# Fitting a nanobody to D,D-heptose 1,7-bisphosphate phosphatase

The site on D,D-heptose 1,7-bisphosphate phosphatase posed a familiar chemical problem: hydrophobic side chains from helices and strands lay alongside charged ones. A binder had to cover the greasy surface without stranding polar groups away from water.

Target sequence: MKTLFLDRDGVINKKIENDYVRNWEQFEFLPNVIEALKILNSLFDRIIIVTNQRGIGRKLMTEKDLEVIHKNMLSVLSKENIKIDKIYYCPHDYKKEICNCRKPKIGMALQAKKDFPDIDFRNSIMVGDSLSDIEFGKKLE

Starting nanobody: DVQLVESGGGLVQPGGSLRLSCAASESNFSRHTMAWYRQGPGEQRELVAVIFSNGETKYADSVKGRFTISRDNAKNMVYLLMSNLRPEDTAVYYCNRLFRTPWGQGTQVTVSS

The two are predicted to dock like this:
């Protein structure tokens, strides 16, 4: 089974410089991402989103706000016949607390393996636009 | 501020081969997932091949076994080796980062007897 781990901000949606996507109105799909996701669905058995969401720990948005964003995102993708198997997020502010889930730490991937025991990290790929995403992918190897 | 220059297209007979090149002007090229797309007359642009930052590749079913994507990170280059070309491969070919705009001018490939 081949699993794609996929970042959200700067990969699926336009990243907001020095800020966060805090509500659905601020969420903007990057151009051509829907077409690319259709192809990736055929190339991988599973697509899992892993996203750092520090805005929650900074109290600039809530977990409920993020739930609404993701529900709307998944609704749009589902209408295009794109399947996302699970979304994991890290809500912590690294300046205030220690956690194991913020990329490049692999806590979200370990939770995904718990939920999908047939994940083989050696057959998995991480796609992201930041150094933390690259380091996350290397740690899974 | 990313500029993408595709080249290597041309007129070729069915069964022939071409090698497309893409010069990318950007820092951190080795970090990006790169892709080739194509757009036939009156059609939507479609993804043809992907090369991930770790060097792994994926292909659309229509070209699997005939096309090979590769990269040279030292030169910021992406390549598409196309072999056993068919008339349905006729299109303008574009390279880009996966999920990104803007597009370059593309390079025309015409497969005709």

Numbering runs sequentially along each chain, not by an antibody convention. All structures and changes in binding were computed, not measured. Each mutant was built on, and compared with, the running best, initially the starting nanobody.

## F99V and T101V

With F99V and T101V in CDR3, predicted binding came out weaker than for the running best. The binder's F99 had nestled among target V11, V33, A36, L37, L40 and V127, while its T101 had no consistent partner. The mutant could not be placed reliably. Valine may have been too short to replace the ring, although the substitutions were not separated.

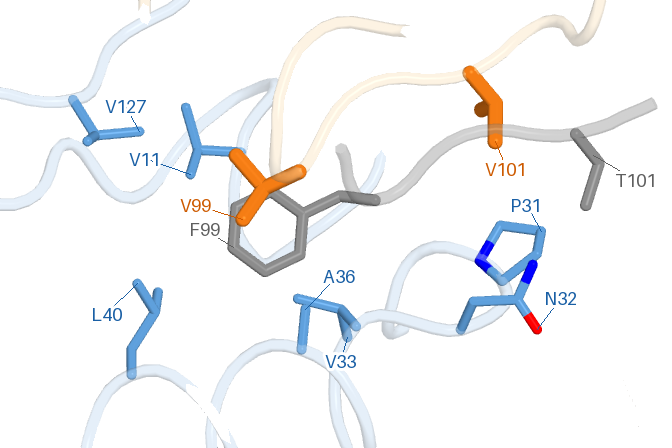
F99V and T101V near target V11, V33, A36, L40 and V127, with old side chains gray, new ones orange and target residues blue. Throughout, dashed lines are the polar contacts of just the one model drawn; the text goes by what most predictions agree on, which may be fewer bonds.

## R31K and F99R

In a word, the prediction for R31K with F99R was worse. The binder's R31, in CDR1, had rested against target I134, but the mutant's position was too uncertain to assign contacts. R31K preserved a charge, whereas F99R introduced one at a hydrophobic position, making it the likelier, though unproven, culprit.

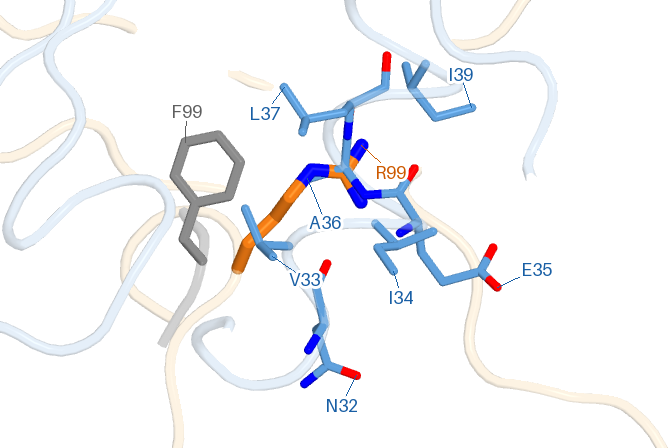
F99R laid onto the earlier pose, near target V33, A36, L37 and I39.

## F52S and E56L

F52S and E56L, in CDR2, left the binder on par with the running best in modelled binding. F52 had covered target L40, F44 and I125; serine reached only I125. Leucine at 56 exchanged a salt bridge to target K2 for contact with S124 and I125. The pose shifted, bringing binder L47 against target L43 and binder K58 against target K2, which may have offset the losses.

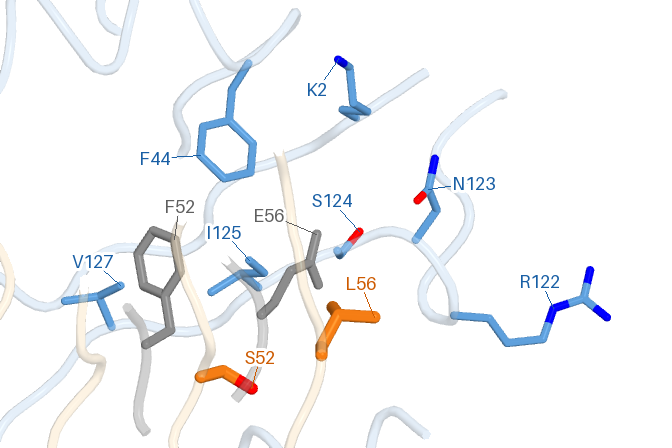
F52S and E56L near target K2, F44, S124 and I125.

## E56Q

With E56Q, predicted binding came out about equal to the running best. The uncharged glutamine gave up the salt bridge to target K2 and lay against I125, while binder R100 gained a hydrogen bond to the backbone of target G10. The bridge seemed dispensable, as exposed ion pairs often are when water competes for both partners.

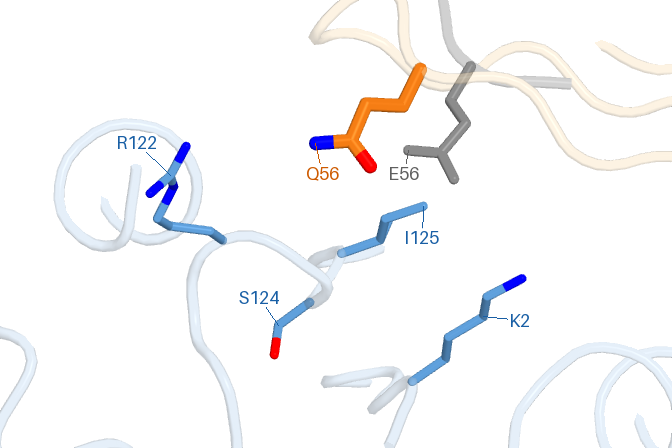
E56Q near target K2, S124 and I125.

## F99Y and T101N

The computed verdict on F99Y with T101N was worse. No dependable arrangement emerged to replace the hydrophobic contacts of binder F99. Tyrosine keeps the ring but adds a hydroxyl, which is costly to bury without a partner. That could explain the result, though T101N may also have contributed.

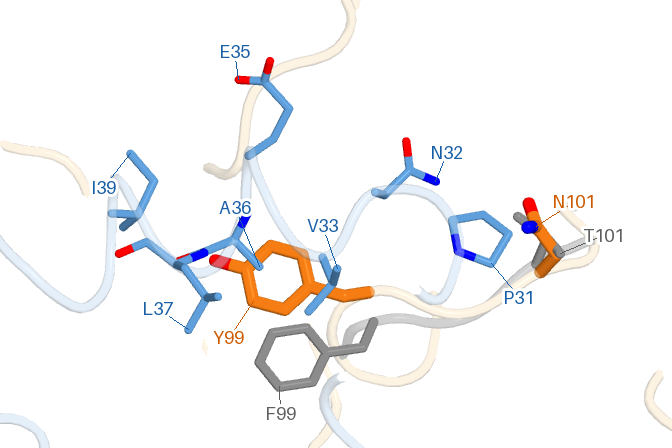
F99Y and T101N laid onto the earlier pose, near target N32, V33, A36 and L37.

## R100N

R100N, in CDR3, was predicted to make the binder superior to the running best. Arginine had only grazed target G10 and D129; asparagine settled against target L30 as the pose shifted. Shedding a long, charged side chain with little to do may have let the loop sit more comfortably. This mutant became the running best.

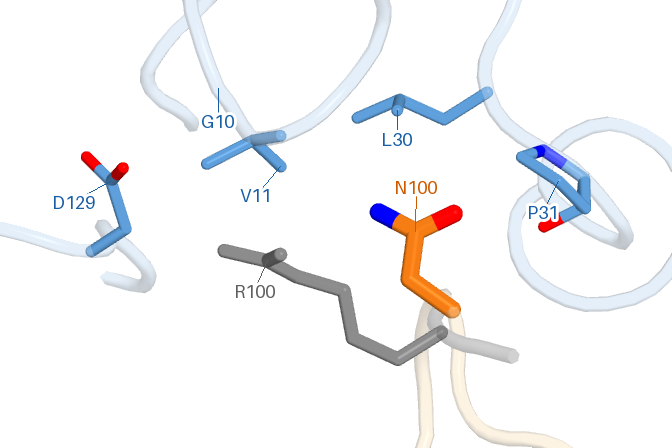
R100N near target G10, L30 and D129.

## R31K and N100S

With R31K and N100S, modelled binding came out weaker than for the running best. The binder's R31 had touched target L131 and I134; in a shifted pose, lysine touched I134 and K138. Serine at 100 lost asparagine's contact with target L30. Either that loss or the meeting of two lysines could have been responsible.

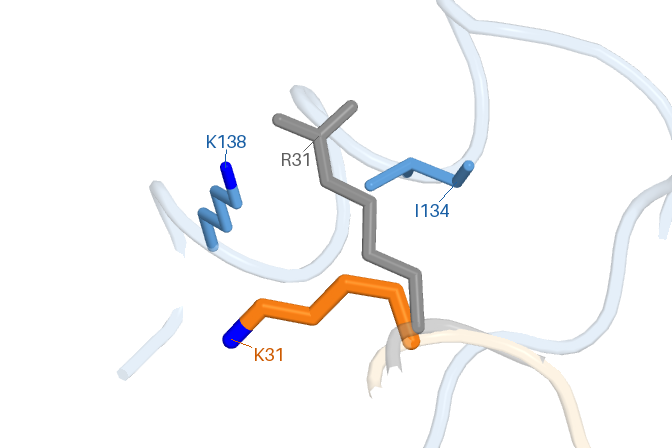
R31K near target I134 and K138, with the old binder laid onto the new pose.

## R31Y

Summed up in a word, the prediction for R31Y was neutral. Tyrosine kept arginine's contact with target I134 but dropped L131. In this pose, a large uncharged side chain apparently served as well as a charged one. The running best kept R31.

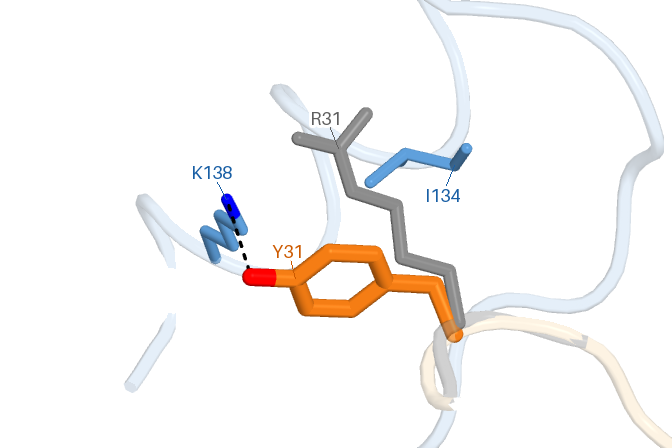
R31Y near target I134 and K138, with the old binder laid onto the new pose.

## T33S and F52L

T33S in CDR1 and F52L in CDR2 made the binder superior to the running best in predicted binding. Serine, like threonine, only brushed target V127. Leucine kept phenylalanine's contacts with target F44 and I125 and exchanged V127 for L43.

The pose shifted: binder N28 reached target I134, and binder R31 met target K138 despite their like charges. Binder E56 left target I125, binder N100 left target L30, and binder K58 moved away from the positive target K2. Smaller side chains may have allowed better seating, but neither substitution could be credited alone. Both were carried forward.

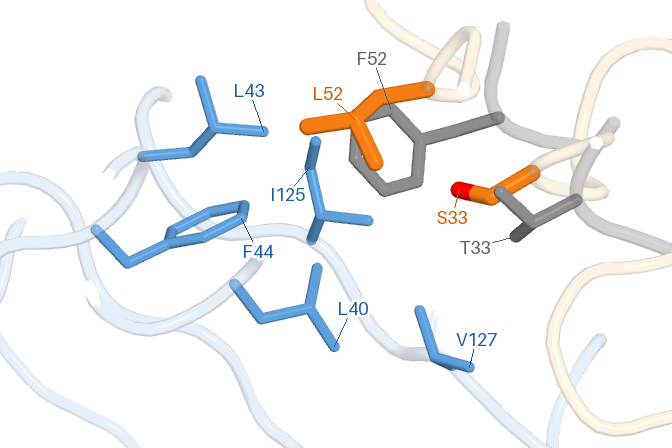
T33S and F52L near target L43, F44, I125 and V127.

## R31I

With R31I, predicted binding came out far weaker than for the running best. In the current pose, binder R31 lay along target I134 and K138 and formed a salt bridge with E141. Isoleucine retained only I134, and binder Y37 also lost target N32. Tyrosine had been tolerated here earlier, so either the new pose depended more on the salt bridge or isoleucine's short, branched shape fitted poorly.

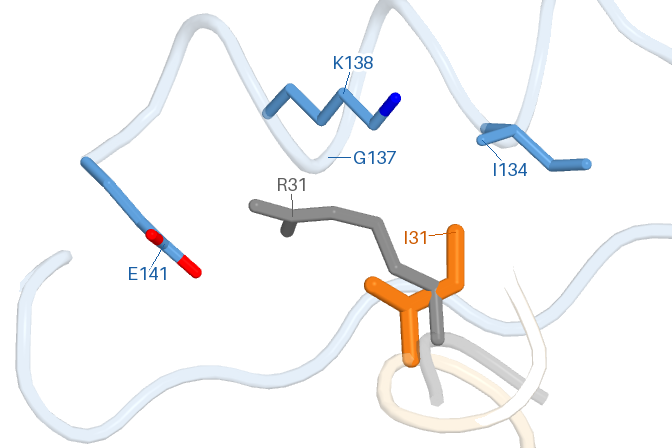
R31I near target I134, K138 and E141.

## F99M

For F99M, the one-word prediction was worse. Binder F99 by now also reached target L6, and methionine kept all its partners except that one. In the framework, binder Y37 lost target N32, and binder L47 lost its contact and backbone hydrogen bond with target E35. A flexible chain probably braced the interface less well than a rigid ring.

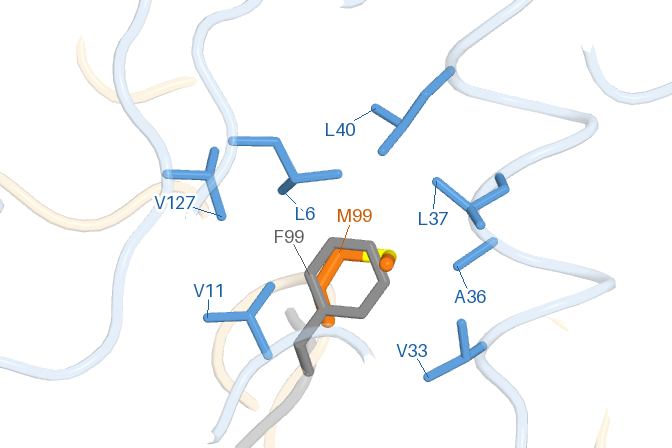
F99M near target L6, V11, V33, A36, L37, L40 and V127.

## S33K

S33K was predicted to make the binder far inferior to the running best. Serine had sat just within reach of target V127, and with lysine no credible complex emerged. A long, charged side chain probably found neither room nor a partner beside that hydrophobic strand.

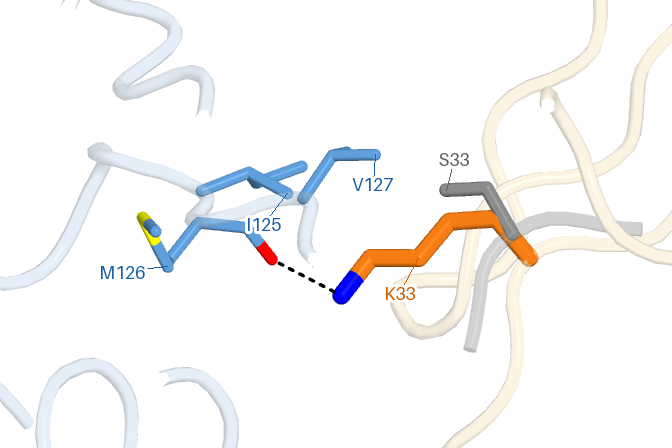
S33K near target I125, M126 and V127.

## T57S and F99L

With T57S and F99L, computed binding came out weaker than for the running best. Position 57, in CDR2, lost only a glancing contact with target L43. Leucine at 99 held target V11, L40 and V127 but missed L6, V33, A36 and L37. The same framework contacts disappeared as with methionine, suggesting an underfilled pocket, although F99L was not tested alone.

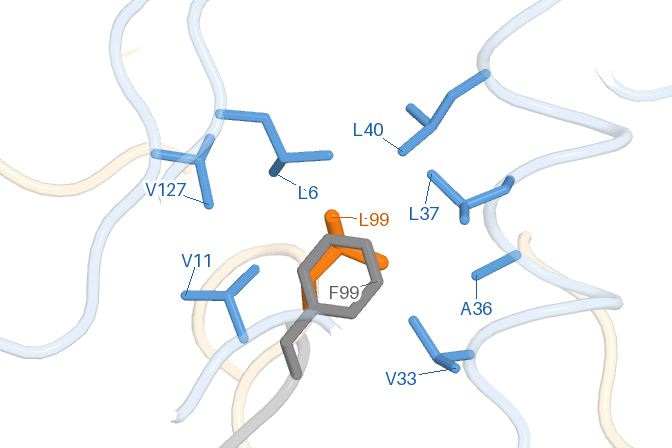
F99L near target L6, V11, V33, A36, L37, L40 and V127.

## L98P

The modelled verdict on L98P, in CDR3, was far worse. Leucine had leaned on target A36 and L40, and the mutant had no trustworthy placement. Proline shortens the side chain, removes a backbone hydrogen-bond donor and restricts the backbone, so it may also have displaced the binder's neighboring F99.

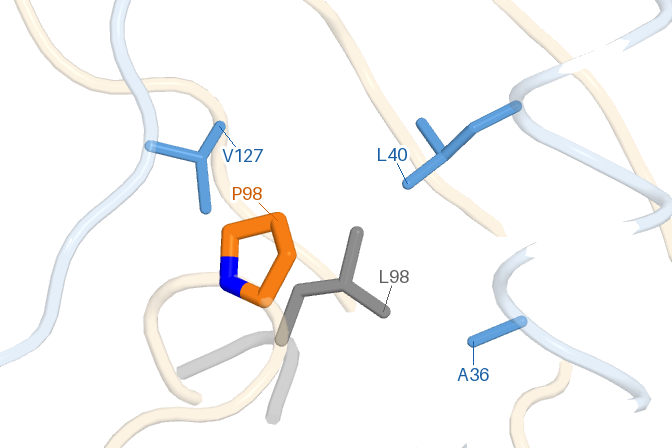
L98P near target A36, L40 and V127.

## T101G

T101G was predicted to make the binder superior to the running best. Threonine had come to touch target L30; glycine made no lasting contact, but binder N100 returned to L30, while binder H32 lost target I134. The contacts alone did not explain the gain, though glycine's flexibility may have eased the loop. The substitution was kept.

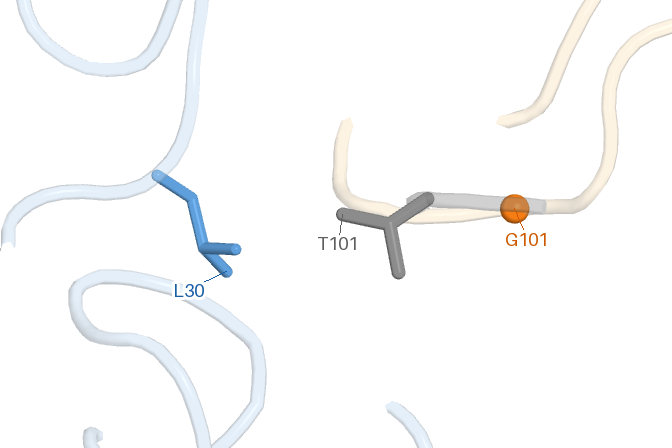
T101G near target L30.

## The resulting design

The overall best design carried T33S, F52L, R100N and T101G. Its predicted binding was far better than the starting nanobody's, with moderate confidence in the modelled interface.

Final sequence: DVQLVESGGGLVQPGGSLRLSCAASESNFSRHSMAWYRQGPGEQRELVAVILSNGETKYADSVKGRFTISRDNAKNMVYLLMSNLRPEDTAVYYCNRLFNGPWGQGTQVTVSS

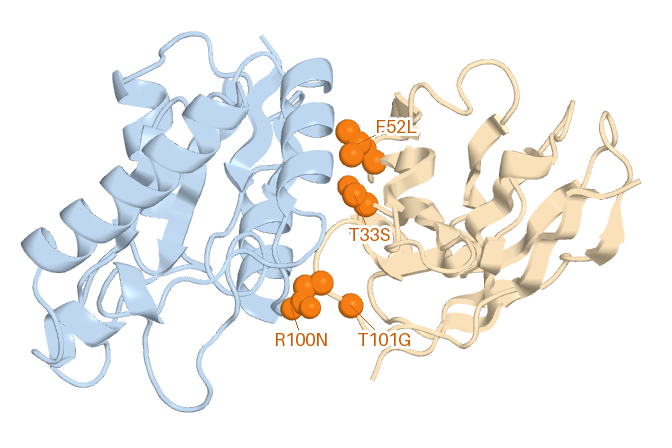
The final complex, with the target pale blue, the binder pale orange and side chains differing from the start shown as orange spheres.

## What this target wants from a binder

The predictions favored a hydrophobic core, with binder F99 among target L6, V11, V33, A36, L40 and V127, and binder L98 against target A36 and L40. Every mutant that replaced F99 fared worse, including those with hydrophobic replacements. Beside this core, they favored leucine at binder 52, facing target L43, F44 and I125, together with a small serine at 33.

At the edges, the predictions favored asparagine at binder 100 against target L30, followed by glycine at 101. In the final pose they also favored arginine at binder 31, spanning target I134 and K138 and pairing with E141. Binder 56 seemed tolerant, despite its salt bridge to target K2.

The substitutions to avoid, by these predictions, were above all isoleucine at binder 31, lysine at 33 and proline at 98, along with any of the tested replacements for the ring at 99.